Point mutations in a minibinder against a putative 3-methyladenine DNA glycosylase

The target is a putative 3-methyladenine DNA glycosylase. Its binding site is formed mainly by strands and loops, which present aromatic and aliphatic side chains among charged and polar ones. The binder is an 88-residue minibinder. All structures and effects on binding are computed, and none has been tested experimentally.

Target sequence: MKLDYEFFQRDAVSVAKDLIGKLLVRNLNGEELICRIVDTEAYCGPEDKGCHAYQNKRTNRTEVMYKSGGYVYVYLIYGLHYCFNVVVSKQDRPEAVFIRAGEPISGLKTMRDNRNIKSNKKTELTNGPGKLSQAMAIDKSLNGQDLVASKEIYLRHACDSQSYQIIPAKRVNIDYAEEYTDKLWRFYIRDNPFVSIN

Starting binder sequence: MKEAEEVLKNAEERIVNGQKVLVGFNEKTKRLYVFFLEEGEIAVLIYNGKDLKLTPGEGRESLDEEDIEKLVKELDKVFKEYKKRKKQ

In the starting model, binder F36, A43, L45, L54, L63 and L71 gather around Y78, on a target loop. The binder loop spanning P56 to L63 reaches target residues including H52, F98, R100, N173 and Y176, while binder glutamates pair with target K57, R61 and K140. Each mutant is made from and compared with the current lead, initially this design.

Mutant 1. Following V44W, the binder is predicted to bind less tightly than the current lead. V44, in the binder's fourth strand, only grazes target Y78, and the tryptophan finds no stable contact. Hydrogen bonds from binder N17 and E39 to the backbone of target Y78 and N60, respectively, are lost, suggesting that the bulky ring disturbs the interface indirectly. V44 is kept.

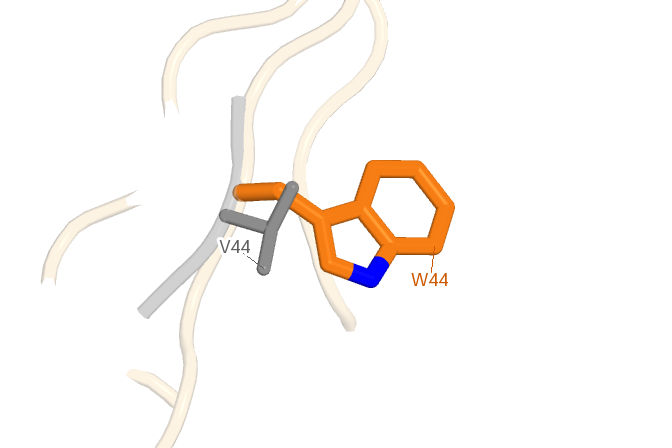
V44W, with the old side chain gray and the new one orange; target residues, blue in close-ups, are too distant to be drawn here. In every panel, a dashed line is a polar contact in that particular model; only those that persist from model to model count as bonds in the text.

Mutant 2. The affinity of E61I is estimated to be far lower than that of the current lead. Binder loop residue E61 hydrogen-bonds to target Y75, rests against F98 and bonds through its backbone to R100. With isoleucine, the binder cannot be placed reliably. A branched hydrocarbon cannot replace the side-chain hydrogen bond, which may account for the loss. E61 stays.

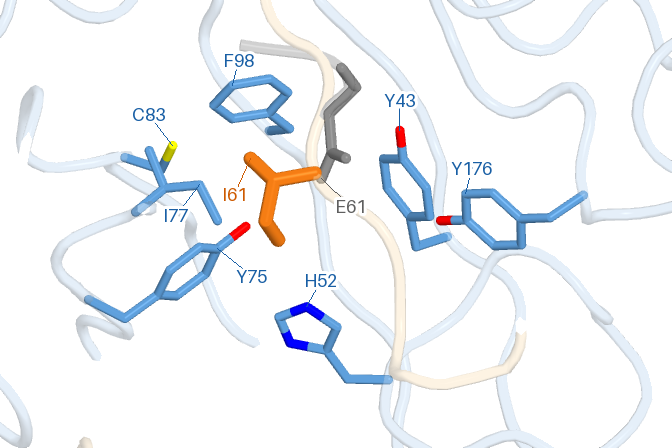
E61I with target residues including H52, Y75 and F98.

Mutant 3. The binder with P56Y should, by prediction, bind much less avidly than the current lead. Binder P56 lies against target Y176, whereas the mutant has no dependable binding geometry. Proline restricts the backbone, so its replacement by a large aromatic residue may cost both the contact and the shape of the loop. The mutation is discarded.

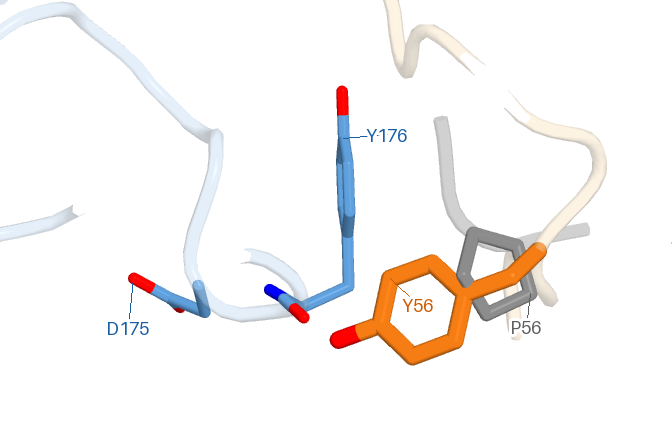
P56Y with target D175 and Y176.

Mutant 4. The binder carrying D76E outperforms the current lead in predicted binding. Neither acid at this position in the binder's second helix touches the target consistently. Elsewhere, binder Q19 and E39 gain packing against target L76, and E39 against I77 too, while Q19 loses its hydrogen bond to target G79 and E39 leaves target N60. The contacts do not explain how one extra methylene brings this about. D76E is carried forward.

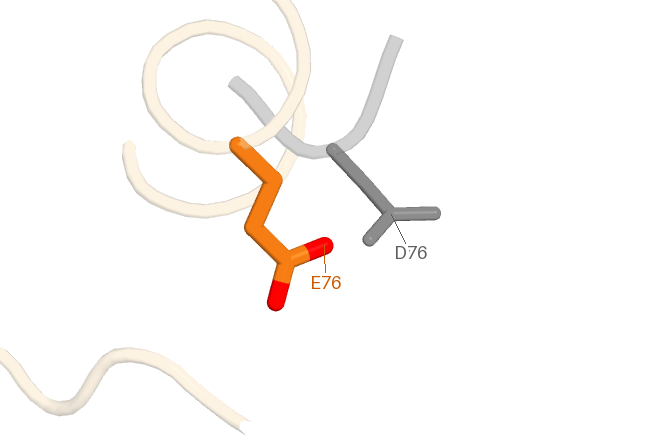
D76E, with no target residue near enough to be drawn.

Mutant 5. After E41D, the binder is expected to bind more loosely than the current lead. Binder E41, in the fourth strand, forms a salt bridge with target R61 and packs against R61, I77 and Y78. The shorter aspartate engages target K57, T59 and R61 as the binder shifts, and both it and binder E39 lose their contacts with the target's L76–Y78 stretch. The new polar contacts apparently do not compensate. The lead is unchanged.

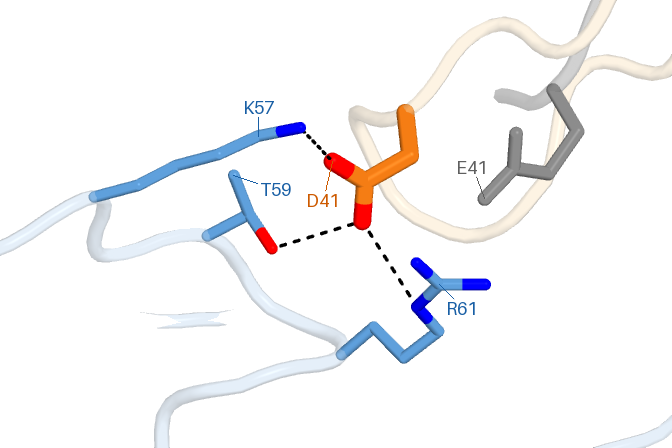
E41D with target K57, T59 and R61, the old binder superimposed on the new pose.

Mutant 6. Following L54F, the binder is predicted to bind more tightly. In the current lead, L54 in the fifth strand has no persistent target contact, and phenylalanine only brushes target Y78. However, target D175 gains a hydrogen bond from the backbone of binder G57 and a salt bridge with binder R60. The larger nonpolar ring may help by positioning the adjoining loop. L54F joins D76E in the lead.

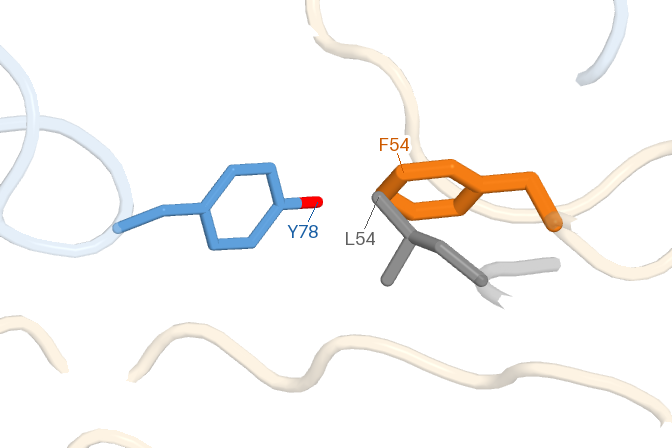
L54F with target Y78.

Mutant 7. The affinity of E61L is estimated to fall far below that of the current lead. Binder E61 now hydrogen-bonds to target H52 and lies against I77 and Y78. Leucine yields no reliable model of the complex. Together with E61I, this suggests that hydrophobic packing alone is insufficient here and that the polar tip matters. E61 is retained.

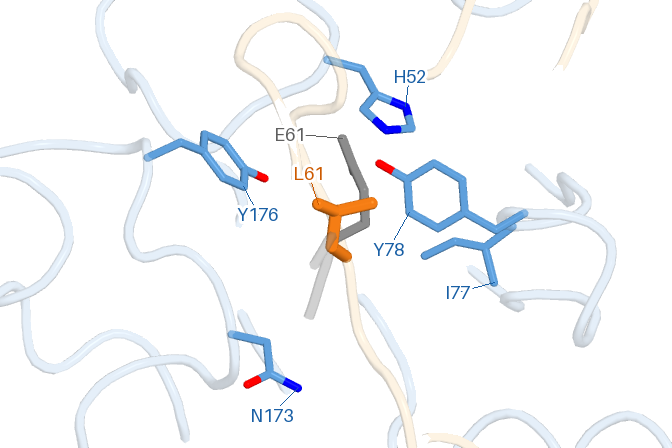
E61L with target residues including H52, I77 and Y78.

Mutant 8. The binder with S62A is expected to bind less avidly than the current lead. Binder loop residue S62 hydrogen-bonds to target E41, R100 and the V172 backbone, packs against F98 and makes main-chain bonds to R100 and N173. Alanine has only glancing contacts, the binder shifts, and the links from binder G57 and R60 to target D175 disappear. The hydroxyl probably anchors the loop in this polar pocket. S62 stays.

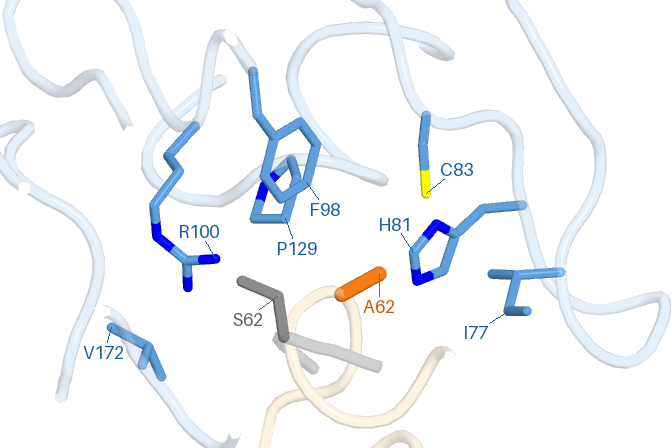
S62A with target residues including H81, F98, R100 and V172.

Mutant 9. The binder carrying F54Y greatly underperforms the current lead in predicted binding. Where binder F54 scarcely reaches target Y78, tyrosine both packs against it and hydrogen-bonds to it. Yet binder G57 and R60 lose their hydrogen bonds to target D175 and N173, as binder P56 and R60 gain contact with target Y176. The added hydroxyl seems to win a local bond at the expense of the loop's arrangement. F54 is kept.

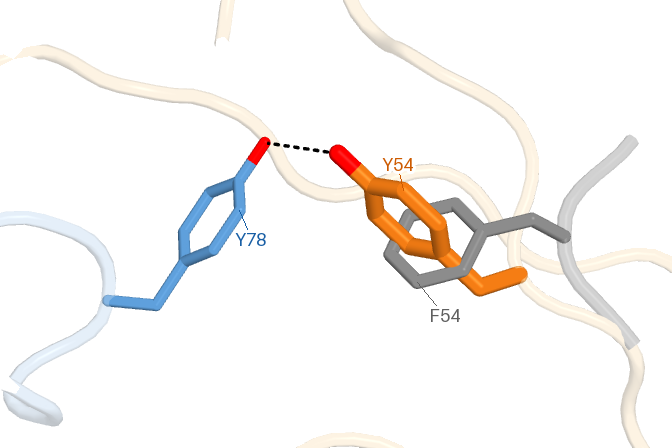
F54Y with target Y78.

Mutant 10. After L63K, modelled binding is much looser than for the current lead. Binder loop residue L63 sits against target Y78 and L80, with its backbone hydrogen-bonded to N173. The lysine mutant cannot be positioned with confidence, plausibly because burying a charge against these largely nonpolar side chains is costly. The mutation is dropped.

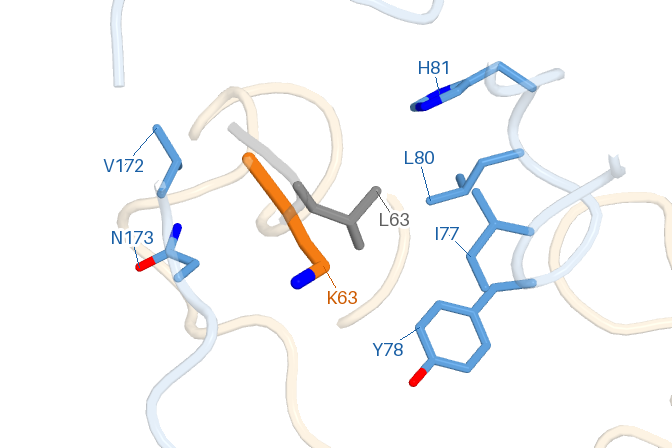
L63K superimposed on the earlier design's pose, with target residues including Y78, L80 and N173.

Mutant 11. Following E66D, the binder is predicted to bind about as tightly as the current lead. Binder E66, in the second helix, forms a salt bridge with target K131, which the shorter aspartate hardly reaches. The bond from binder G57 to target D175 is also lost, so neither interaction appears decisive. E66 remains.

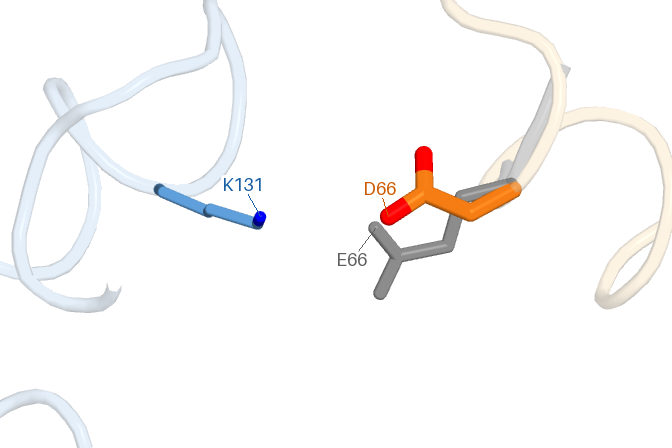
E66D with target K131.

Mutant 12. The affinity of E58Q is estimated to be lower than that of the current lead. Binder loop residue E58 only skims target Y176, whereas glutamine packs against it and bonds through its backbone to target Y78. Meanwhile, binder E61 exchanges target H52 and I77 for F98 and R100, and binder G57 loses target D175. Removing the charge may favor a less suitable loop arrangement. E58 is retained.

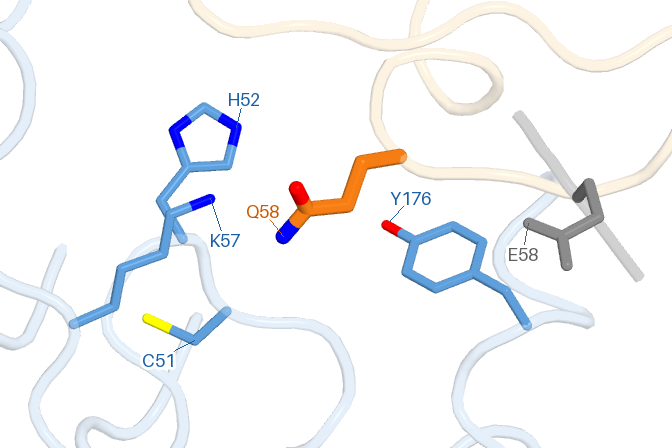
E58Q with target C51, H52, K57 and Y176, the old binder superimposed on the new pose.

Mutant 13. The binder with E41D, now made alongside F54, is predicted to bind more avidly than the current lead. This time binder D41 keeps the packing against target I77 and Y78 as well as the salt bridge with R61. Binder E39 trades its contacts with target I77 and Y78 for salt bridges with R61 and K140. Only L54F distinguishes this sequence from mutant 5, so F54 may steady a binding mode that accommodates the shorter acid. E41D is carried forward.

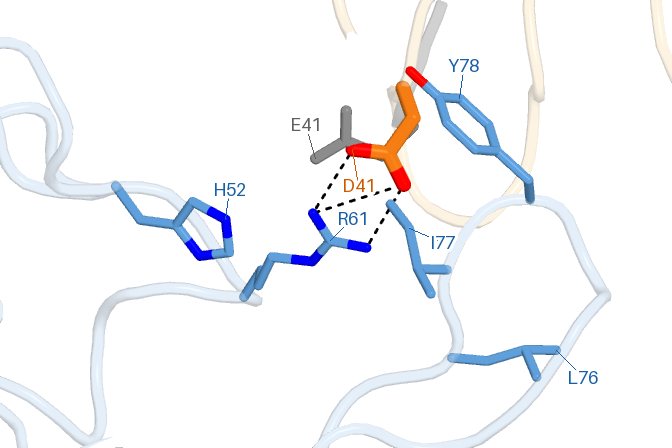
E41D with target H52, R61, L76, I77 and Y78.

Mutant 14. The binder carrying D41G falls far short of the current lead in computed binding. Glycine loses the aspartate's salt bridge with target R61 and its packing against I77 and Y78. Binder E61 takes over from E39 in pairing with target R61, and binder S62 loses its backbone bond to target N173. The missing side chain is the likely cause, perhaps compounded by glycine's flexibility in a strand. D41 stays.

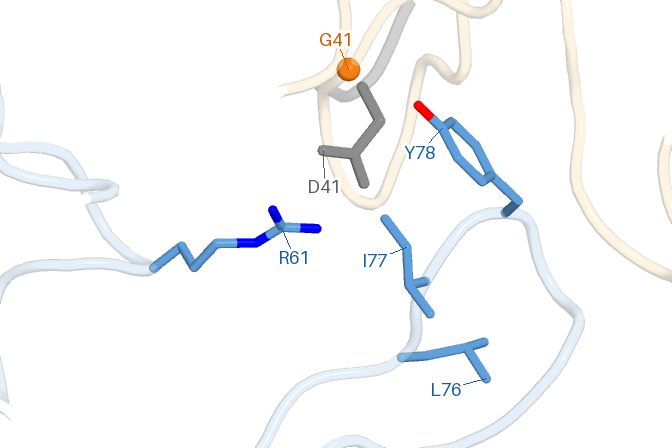
D41G with target R61, L76, I77 and Y78.

Mutant 15. After L63I, the binder is expected to bind far more loosely than the current lead. Binder L63 contacts target Y78, L80 and H81 and bonds through its backbone to N173, while isoleucine keeps only Y78. The binder shifts, and its D41 leaves target I77 and Y78. Taken with L63K, this suggests that the position needs leucine's shape as well as its hydrophobicity. L63 is kept.

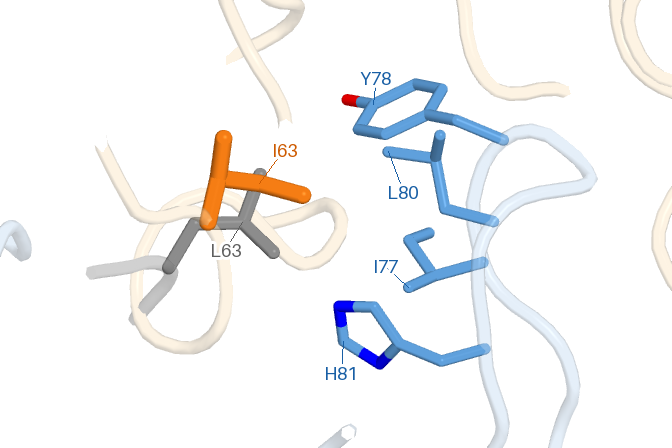
L63I with target I77, Y78, L80 and H81.

The best design overall is mutant 13, which combines E41D, L54F and D76E. It is predicted to bind far better than the starting design, and its interface is modelled with confidence.

Final binder sequence: MKEAEEVLKNAEERIVNGQKVLVGFNEKTKRLYVFFLEEGDIAVLIYNGKDLKFTPGEGRESLDEEDIEKLVKELEKVFKEYKKRKKQ

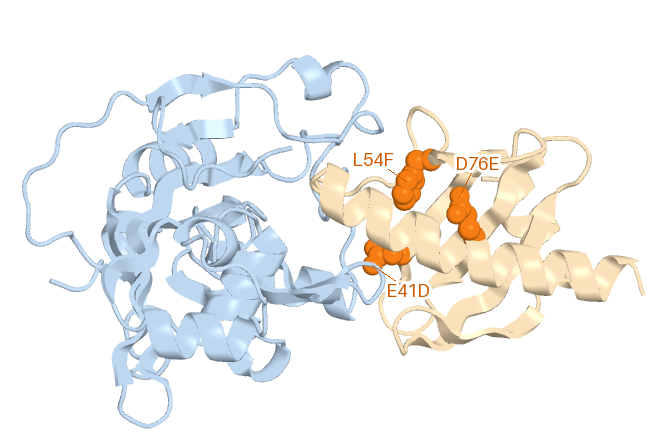
The final complex, with the target pale blue, the binder pale orange and the side chains changed by E41D, L54F and D76E as orange spheres.

The predictions favor a binder that surrounds target Y78 with nonpolar side chains, here F36, A43, L63 and L71, and anchors a loop among the neighboring polar residues. In that binder loop, they favor leucine at 63 against target Y78, L80 and H81, serine at 62 bonded to target E41 and R100, and glutamate at 61 reaching target H52. Binder P56 and E58 are also preferred to the replacements tried, despite little direct contact in the final model. Outside the loop, the models favor phenylalanine at 54 and an acid at 41 facing target R61, with aspartate preferred only once F54 is present. Glutamate at 76 helps without touching the target, and position 66 accepts either acid.

The predictions argue against aliphatic residues at binder position 61, loss of the hydroxyl at 62, a positive charge or β-branch at 63, glycine at 41, tryptophan at 44, and tyrosine at 54 or 56. They also caution against adding a local contact when it comes at the cost of the loop's existing hydrogen bonds.